# Mutating a minibinder against a MarR family regulator

An aspartate sits amid a row of arginines on one helix of our target, a MarR family transcriptional regulator, making an acidic spot on an otherwise largely basic stretch. The binder is a helical miniprotein of 67 residues.

Target sequence: MSNSIEIPFSTTLLVRDTCLCLHVQRAARALARLFDDALRPVGLTNGQFSLMMSLNRPEPPPMGPVATLLAMDQTTLTAALKPLQRRGWIDVMENPKDRRRRLLSLTAEGKATLARALPIWESTHAAIDGRLPDGGPARLRQDLQAVSSSMSTETAKPARSPRPPRRGGEAAAK

Starting binder: MTIYEKVEAKAVELFATFSYNESQIRAAIYIDEVAEENGQDSPEDIEKLIAVYFEVRDEYYDIEDEF

In silico complex, binder last:
């Protein structure tokens, strides 16, 4: 009188071999580890390099656009900034007129650290190109962009109301 | 548990729970907190804790990332 519902092991192998989500996650971890190891002598992780590069602009950017660029929510970005501030590599400037618009900038030491990291990043990218068949990173980037664009234009986004629109209404005189 | 054992245990938990990069962000926060709580928050003390984190990373992912 026993019953069992089983998914065949051949289906497990099919998912293992074909699931894009699985394969992308494994590739992202391998690349991140590769860049982490390469950047360790400069004292940067791969994420810190990307974060600091995102601040290398003519004008200090605000938090929101940086968070969007890095695919982080603002709470995660705020936490990621703390070690960089402690190292003296970035400044976070409060906007006294709008405390939600903090500006982010590289310090002189942050710029110097990023400059030391750049040749390491370039060499690491060259090594990746040597491991990939014809068309290396460009082909991979194109395919990842196609997947990302299709998913971002198609999924029913959750309602976009995370920001409270507290504008202190223009309450009419009573 | 020593502060090093706390960081080691936390790193294992984080790698089992979160993505690679998210684990790093959370570990950096944890290391700062536990170092301050134990009065061992000099730059040299922090570097030693970061080294523990990367040793755990190496052990954790050498097993999973072999193809």
């Amino acid at each position: 009188m026993s019953n069992s519902i089983e998914i065949p092991f051949s289906t497990t192998l099919l998912v293992r071999d074909t699931c894009l989500c699985l394969h992308v996650q494994r590739a992202a971890r391998a690349l991140a580890r590769l860049f982490d190891d390469a950047l360790r002598p400069v004292g940067l992780t791969n994420g810190q390099f990307s974060l600091m590069m995102s601040l290398n602009r003519p004008e200090p950017p605000p938090m929101g656009p940086v968070a969007t660029l890095l695919a982080m929510d603002q709470t995660t970005l705020t936490a990621a900034l703390k070690p960089l501030q402690r190292r003296g590599w970035i400044d976070v400037m409060e906007n006294p007129k709008d405390r939600r618009r903090r500006l982010l900038s590289l310090t002189a030491e942050g710029k110097a650290t990023l400059a030391r990291a750049l040749p390491i990043w370039e060499s690491t990218h060259a090594a990746i190109d040597g491991r990939l068949p014809d068309g290396g990173p460009a082909r991979l980037r194109q395919d990842l962009q196609a997947v990302s664009s299709s998913m971002s234009t198609e999924t029913a986004k959750p309602a976009r109301s995370p920001r409270p629109p507290r504008r202190g209404g223009e309450a009419a005189a009573k | 548990m020593t502060i090093y054992e706390k960081v080691e245990a936390k790193a294992v938990e984080l790698f089992a729970t979160f993505s690679y990069n998210e684990s790093q962000i959370r570990a950096a926060i944890y290391i700062d907190e536990v170092a301050e709580e134990n009065g061992q928050d000099s730059p040299e003390d922090i570097e030693k804790l970061i080294a523990v984190y990367f040793e755990v990373r190496d052990e954790y992912y050498d097993i999973e990332d072999e193809f």

That aspartate is the target's Asp36. All structures and outcomes here are computed predictions, untested by experiment. Each mutant is compared with its parent, the best design up to that point.

## Aspartate 65 to tryptophan

Changing binder aspartate 65 to tryptophan is disfavored by the calculation. A large aromatic replaces a small acid in the C-terminal tail, but neither design is placed reliably on the target, so contacts cannot explain the result.

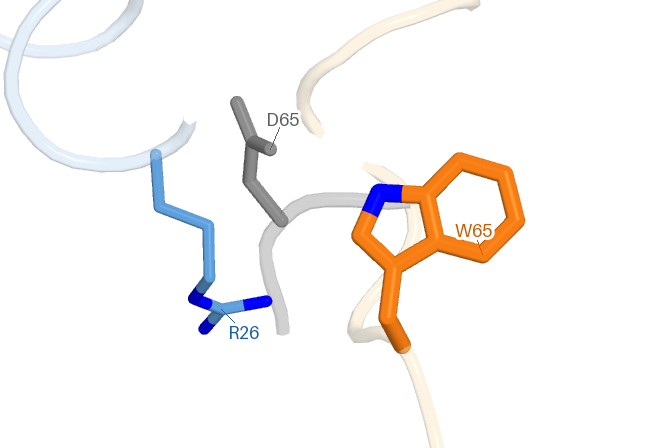
Aspartate 65 to tryptophan, with the old binder overlaid on the new pose, the old side chain in gray, the new in orange and target Arg26 in blue. Dashes in these pictures mark polar contacts in a single prediction; the text goes by what most predictions agree on, which may be fewer bonds.

## Tyrosine 61 to glutamine

With tyrosine 61 changed to glutamine, the design is less likely to bind, by the model. Binder helix 3 loses an aromatic ring, though without a dependable pose we cannot say what that ring touches.

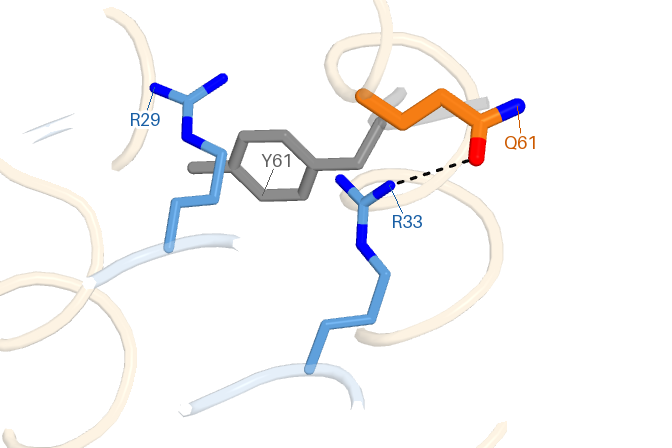
Tyrosine 61 to glutamine, with target Arg29 and Arg33.

## Alanine 28 to valine

Mutating alanine 28 to valine is predicted to stabilize the complex greatly. The binder now takes a defined position, with Val28 on its helix 2 resting against target Pro83. The added methyl groups probably supply a nonpolar surface that suits the proline ring. This mutant becomes the parent.

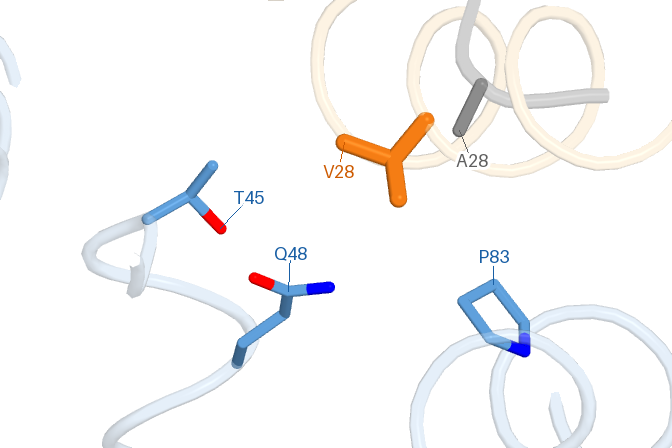
Alanine 28 to valine, with target Thr45, Gln48 and Pro83.

## Isoleucine 29 to phenylalanine and alanine 51 to valine

Together, isoleucine 29 to phenylalanine and alanine 51 to valine are expected to reduce affinity sharply. In the parent, Ile29 on helix 2 lies against target Ala79 and Ala80, while Ala51 on helix 3 grazes target Arg40. The mutant has no reliable placement. A phenyl ring may be too bulky so close to the target helix, but the two effects cannot be separated.

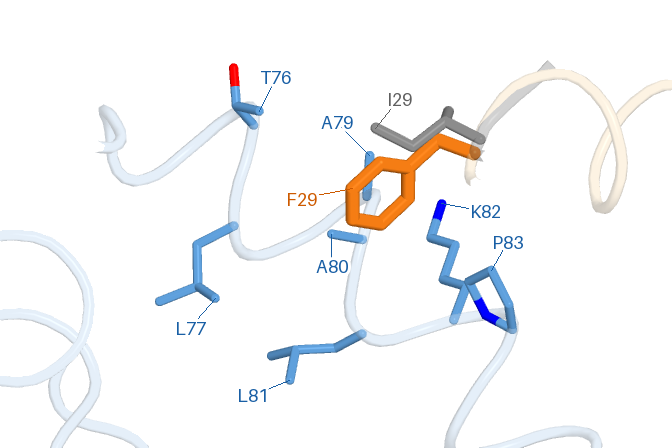
Isoleucine 29 to phenylalanine, overlaid on the parent's pose, with target residues including Ala79, Ala80 and Pro83.

## Tyrosine 20 to aspartate

The calculation strongly disfavors tyrosine 20 to aspartate. This helix 2 tyrosine nestles among target Arg29, Ala32, Arg33 and Asp36, and hydrogen bonds to Asp36. Aspartate might seem suited to the arginines, but it gives up both the ring and the hydroxyl donor and would bring negative charge toward Asp36. That may be why the pose becomes uncertain.

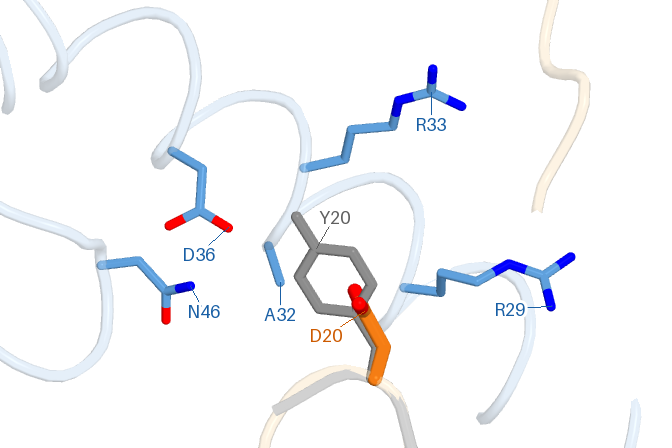
Tyrosine 20 to aspartate, overlaid on the parent's pose, with target Arg29, Ala32, Arg33, Asp36 and Asn46.

## Glutamate 36 to glutamine and arginine 57 to lysine

Pairing glutamate 36 to glutamine with arginine 57 to lysine is predicted to destabilize the complex severely. Binder Glu36 on helix 2 forms a salt bridge with target Arg86, and binder Arg57 on helix 3 forms one with target Asp37. Glutamine drops the charge, lysine drops the guanidinium group, and the model no longer settles on a binding mode. Either change could be responsible, conservative as both look.

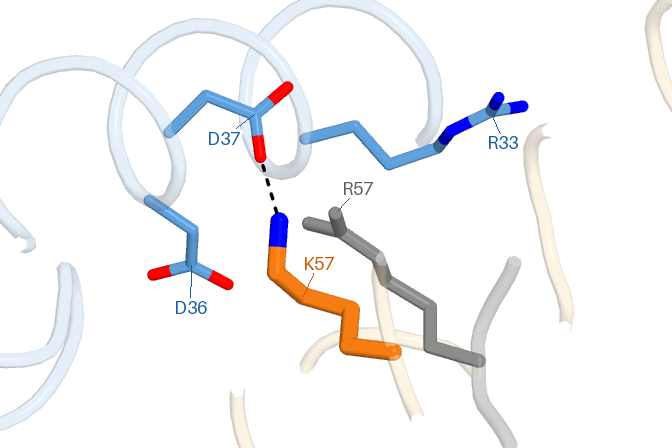
Arginine 57 to lysine, with target Arg33, Asp36 and Asp37.

## Proline 43 to tyrosine and aspartate 62 to glutamate

The mutant combining proline 43 to tyrosine and aspartate 62 to glutamate is far less likely to bind, by the model. Tyrosine leans on target Arg87, which the proline only brushes. Meanwhile, tail residue 62 loses its faint contact with target Arg33, and binder Glu36 stops packing against target Arg86. Proline may help shape the start of helix 3, though this pair does not isolate its role.

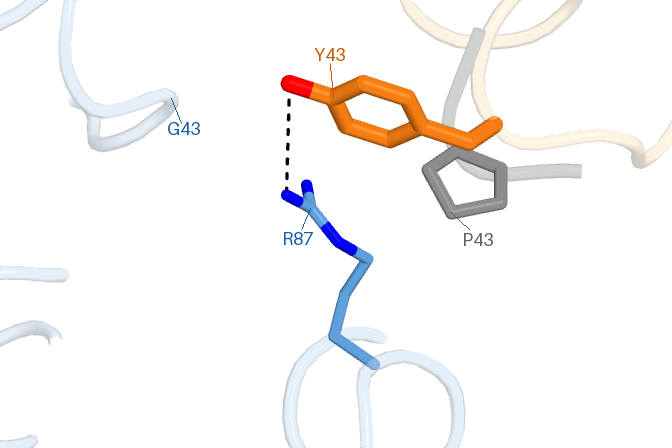
Proline 43 to tyrosine, with target Gly43 and Arg87.

## Glutamate 64 to histidine

Glutamate 64 to histidine leaves predicted affinity essentially unchanged, and the parent is kept. The glutamate just reaches target Arg26, and histidine finds no lasting partner, which suggests that this tail position contributes little.

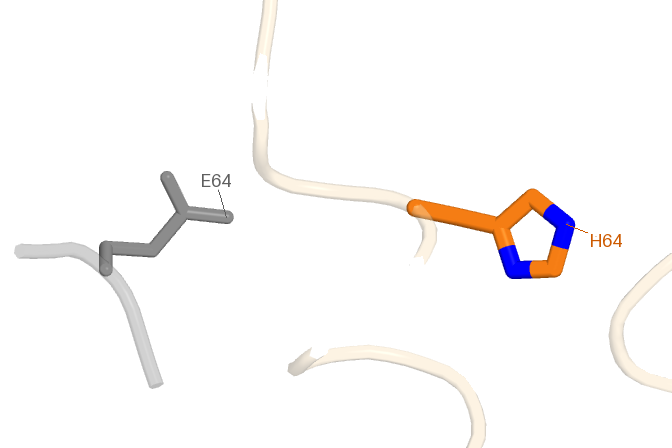
Glutamate 64 to histidine, with the old binder overlaid on the new pose and no target residue near enough to draw.

## Arginine 57 to isoleucine

A large drop in affinity is expected from arginine 57 to isoleucine. The arginine lies along target Arg33, despite their like charges, and pairs with target Asp37. Isoleucine, short and uncharged, keeps no steady contact. Read alongside the lysine double mutant, this hints that arginine's reach and shape matter as well as its charge.

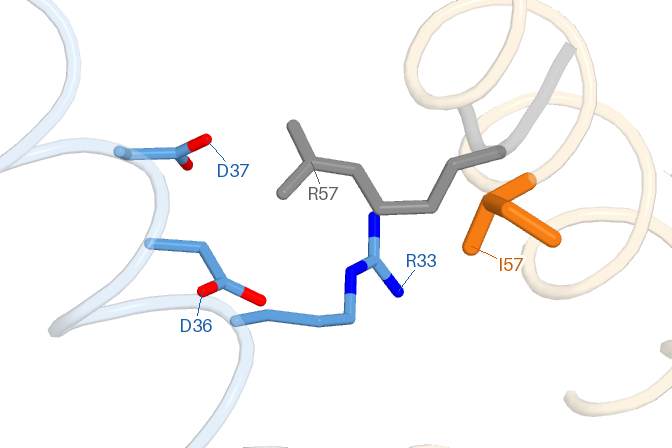
Arginine 57 to isoleucine, with target Arg33, Asp36 and Asp37.

## Tyrosine 61 to threonine

Changing tyrosine 61 to threonine is predicted to destabilize the complex. The binder trades packing against target Arg29 for a hydrogen bond to target Arg33. Since glutamine is also disfavored here, a broad ring seems more useful than a smaller polar group.

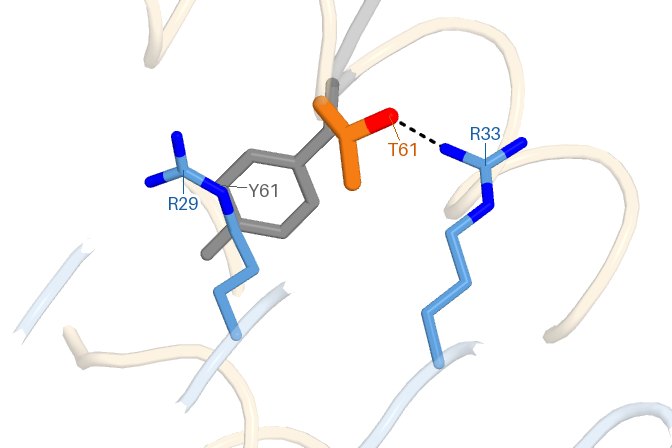
Tyrosine 61 to threonine, with target Arg29 and Arg33.

## Glutamine 24 to lysine

By the model, glutamine 24 to lysine makes binding much less likely. From binder helix 2, the glutamine rests on target Thr45 and hydrogen bonds to target Asp36, Thr45, Asn46 and the backbone of Gly47. With lysine, the placement becomes unreliable. An amide both donates and accepts hydrogen bonds, whereas lysine only donates, so it probably cannot satisfy this network even with an acid nearby.

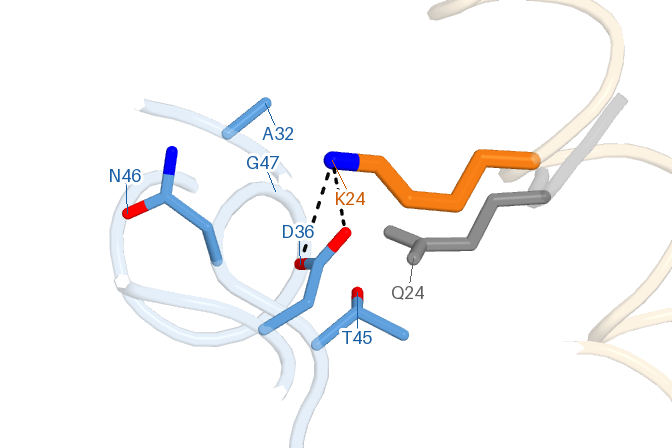
Glutamine 24 to lysine, with target Ala32, Asp36, Thr45, Asn46 and Gly47.

## Aspartate 32 to asparagine and glutamate 64 to methionine

The calculation disfavors aspartate 32 to asparagine combined with glutamate 64 to methionine. On helix 2, residue 32 stays against target Pro83, but its salt bridge to target Arg86 becomes a hydrogen bond. Arg86 also loses its packing with binder Glu36 and its salt bridge with binder Asp41. Methionine skims target Arg26 much as glutamate does, so the charge lost at 32 is the likelier cause, though it is not tested alone.

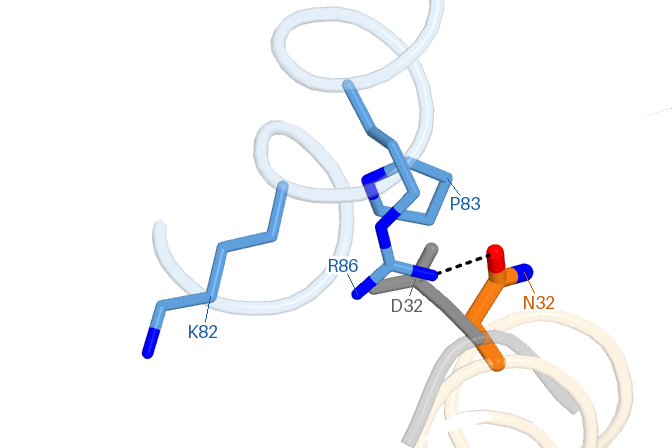
Aspartate 32 to asparagine, with target Lys82, Pro83 and Arg86.

## Asparagine 21 to glutamine

Mutating asparagine 21 to glutamine is expected to enhance affinity. Both amides hydrogen bond from helix 2 to target Asn46, so the contacts do not explain the gain; perhaps the extra methylene allows a more relaxed geometry. The new parent carries Gln21 along with Val28.

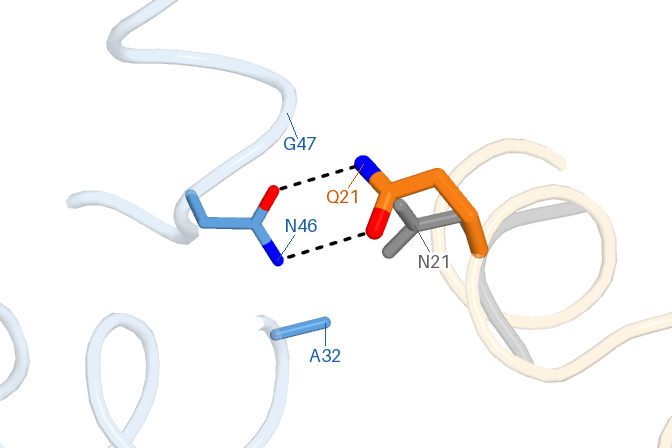
Asparagine 21 to glutamine, with target Ala32, Asn46 and Gly47.

## Glutamate 36 to tryptophan

Glutamate 36 to tryptophan is predicted to destabilize the complex greatly. The binder's glutamate both lies against target Arg86 and pairs with its charge, while the mutant has no well-defined pose. Glutamine in the earlier double mutant also removes this charge, so the position appears to need an acid.

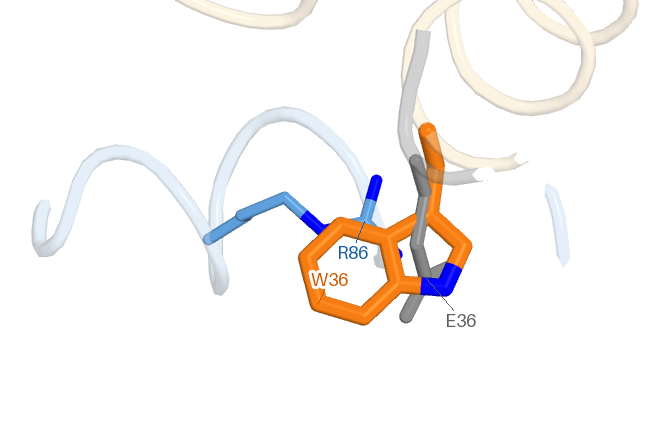
Glutamate 36 to tryptophan, with target Arg86.

## Isoleucine 25 to threonine and alanine 51 to aspartate

The combination of isoleucine 25 to threonine and alanine 51 to aspartate is favored by the calculation, and both are kept. On helix 2, Ile25 sits against target Met72, whereas threonine only grazes Met72 and Thr76. On helix 3, Asp51 turns a marginal contact with target Arg40 into a salt bridge. Binder Glu47 also gains a salt bridge to target Arg87, and binder Ile50 settles against Arg40. The new charge pairs plausibly drive the gain, but neither mutation can be credited alone.

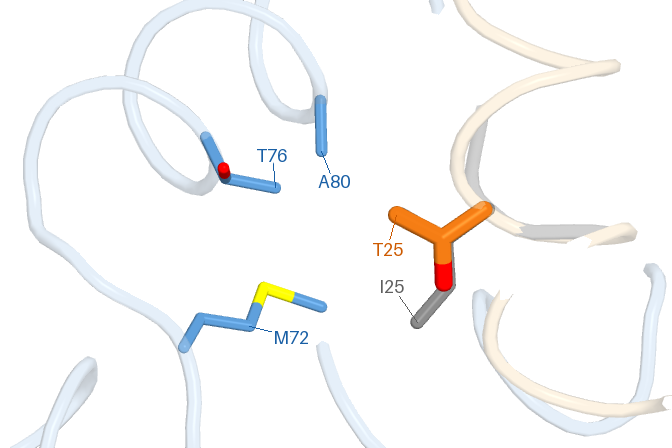
Isoleucine 25 to threonine, with target Met72, Thr76 and Ala80.

## What this target wants from a binder

That last mutant is the best design overall, far more likely to bind than the start, by the model. It carries asparagine 21 to glutamine, isoleucine 25 to threonine, alanine 28 to valine and alanine 51 to aspartate.

Final binder: MTIYEKVEAKAVELFATFSYQESQTRAVIYIDEVAEENGQDSPEDIEKLIDVYFEVRDEYYDIEDEF

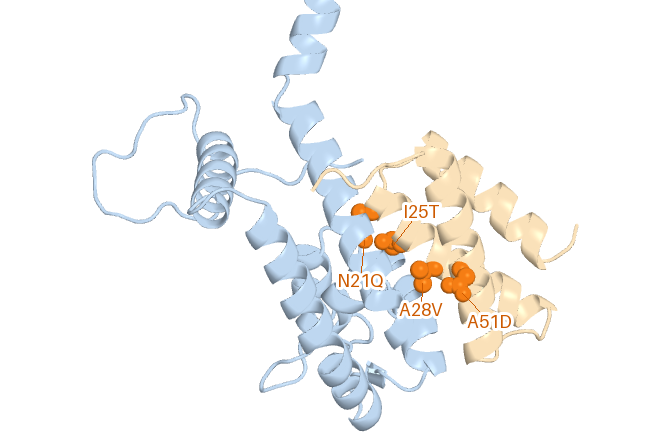
The final complex, with the target in pale blue, the binder in pale orange and the side chains that differ from the start as orange spheres.

The predictions favor an interface carried by binder helices 2 and 3. On helix 2, they favor tyrosine at 20 and glutamines at 21 and 24 for the polar patch around target Asp36, Thr45 and Asn46. Modest branched hydrophobes at 28 and 29 cover target Pro83, Ala79 and Ala80.

Acids meet most of the target's arginines: binder Asp32, Glu36 and the loop residue Asp41 around Arg86, Glu47 between Arg40 and Arg87, Asp51 at Arg40, and Asp58 at Arg33. Binder Arg57 supplies the opposite charge for target Asp37. Aromatic rings complete helix 3, with Phe54 against target Asp36, Arg40 and Thr45, and Tyr61 against target Arg29. The roles of binder positions 41, 47, 54 and 58 rest on the modelled structure alone.

The predictions argue against neutralizing the acids around target Arg86, shrinking binder Tyr20 or Tyr61, and replacing binder Gln24 or Arg57. More tentatively, since the evidence comes from double mutants, they also disfavor bulky aromatics at binder positions 29 and 43.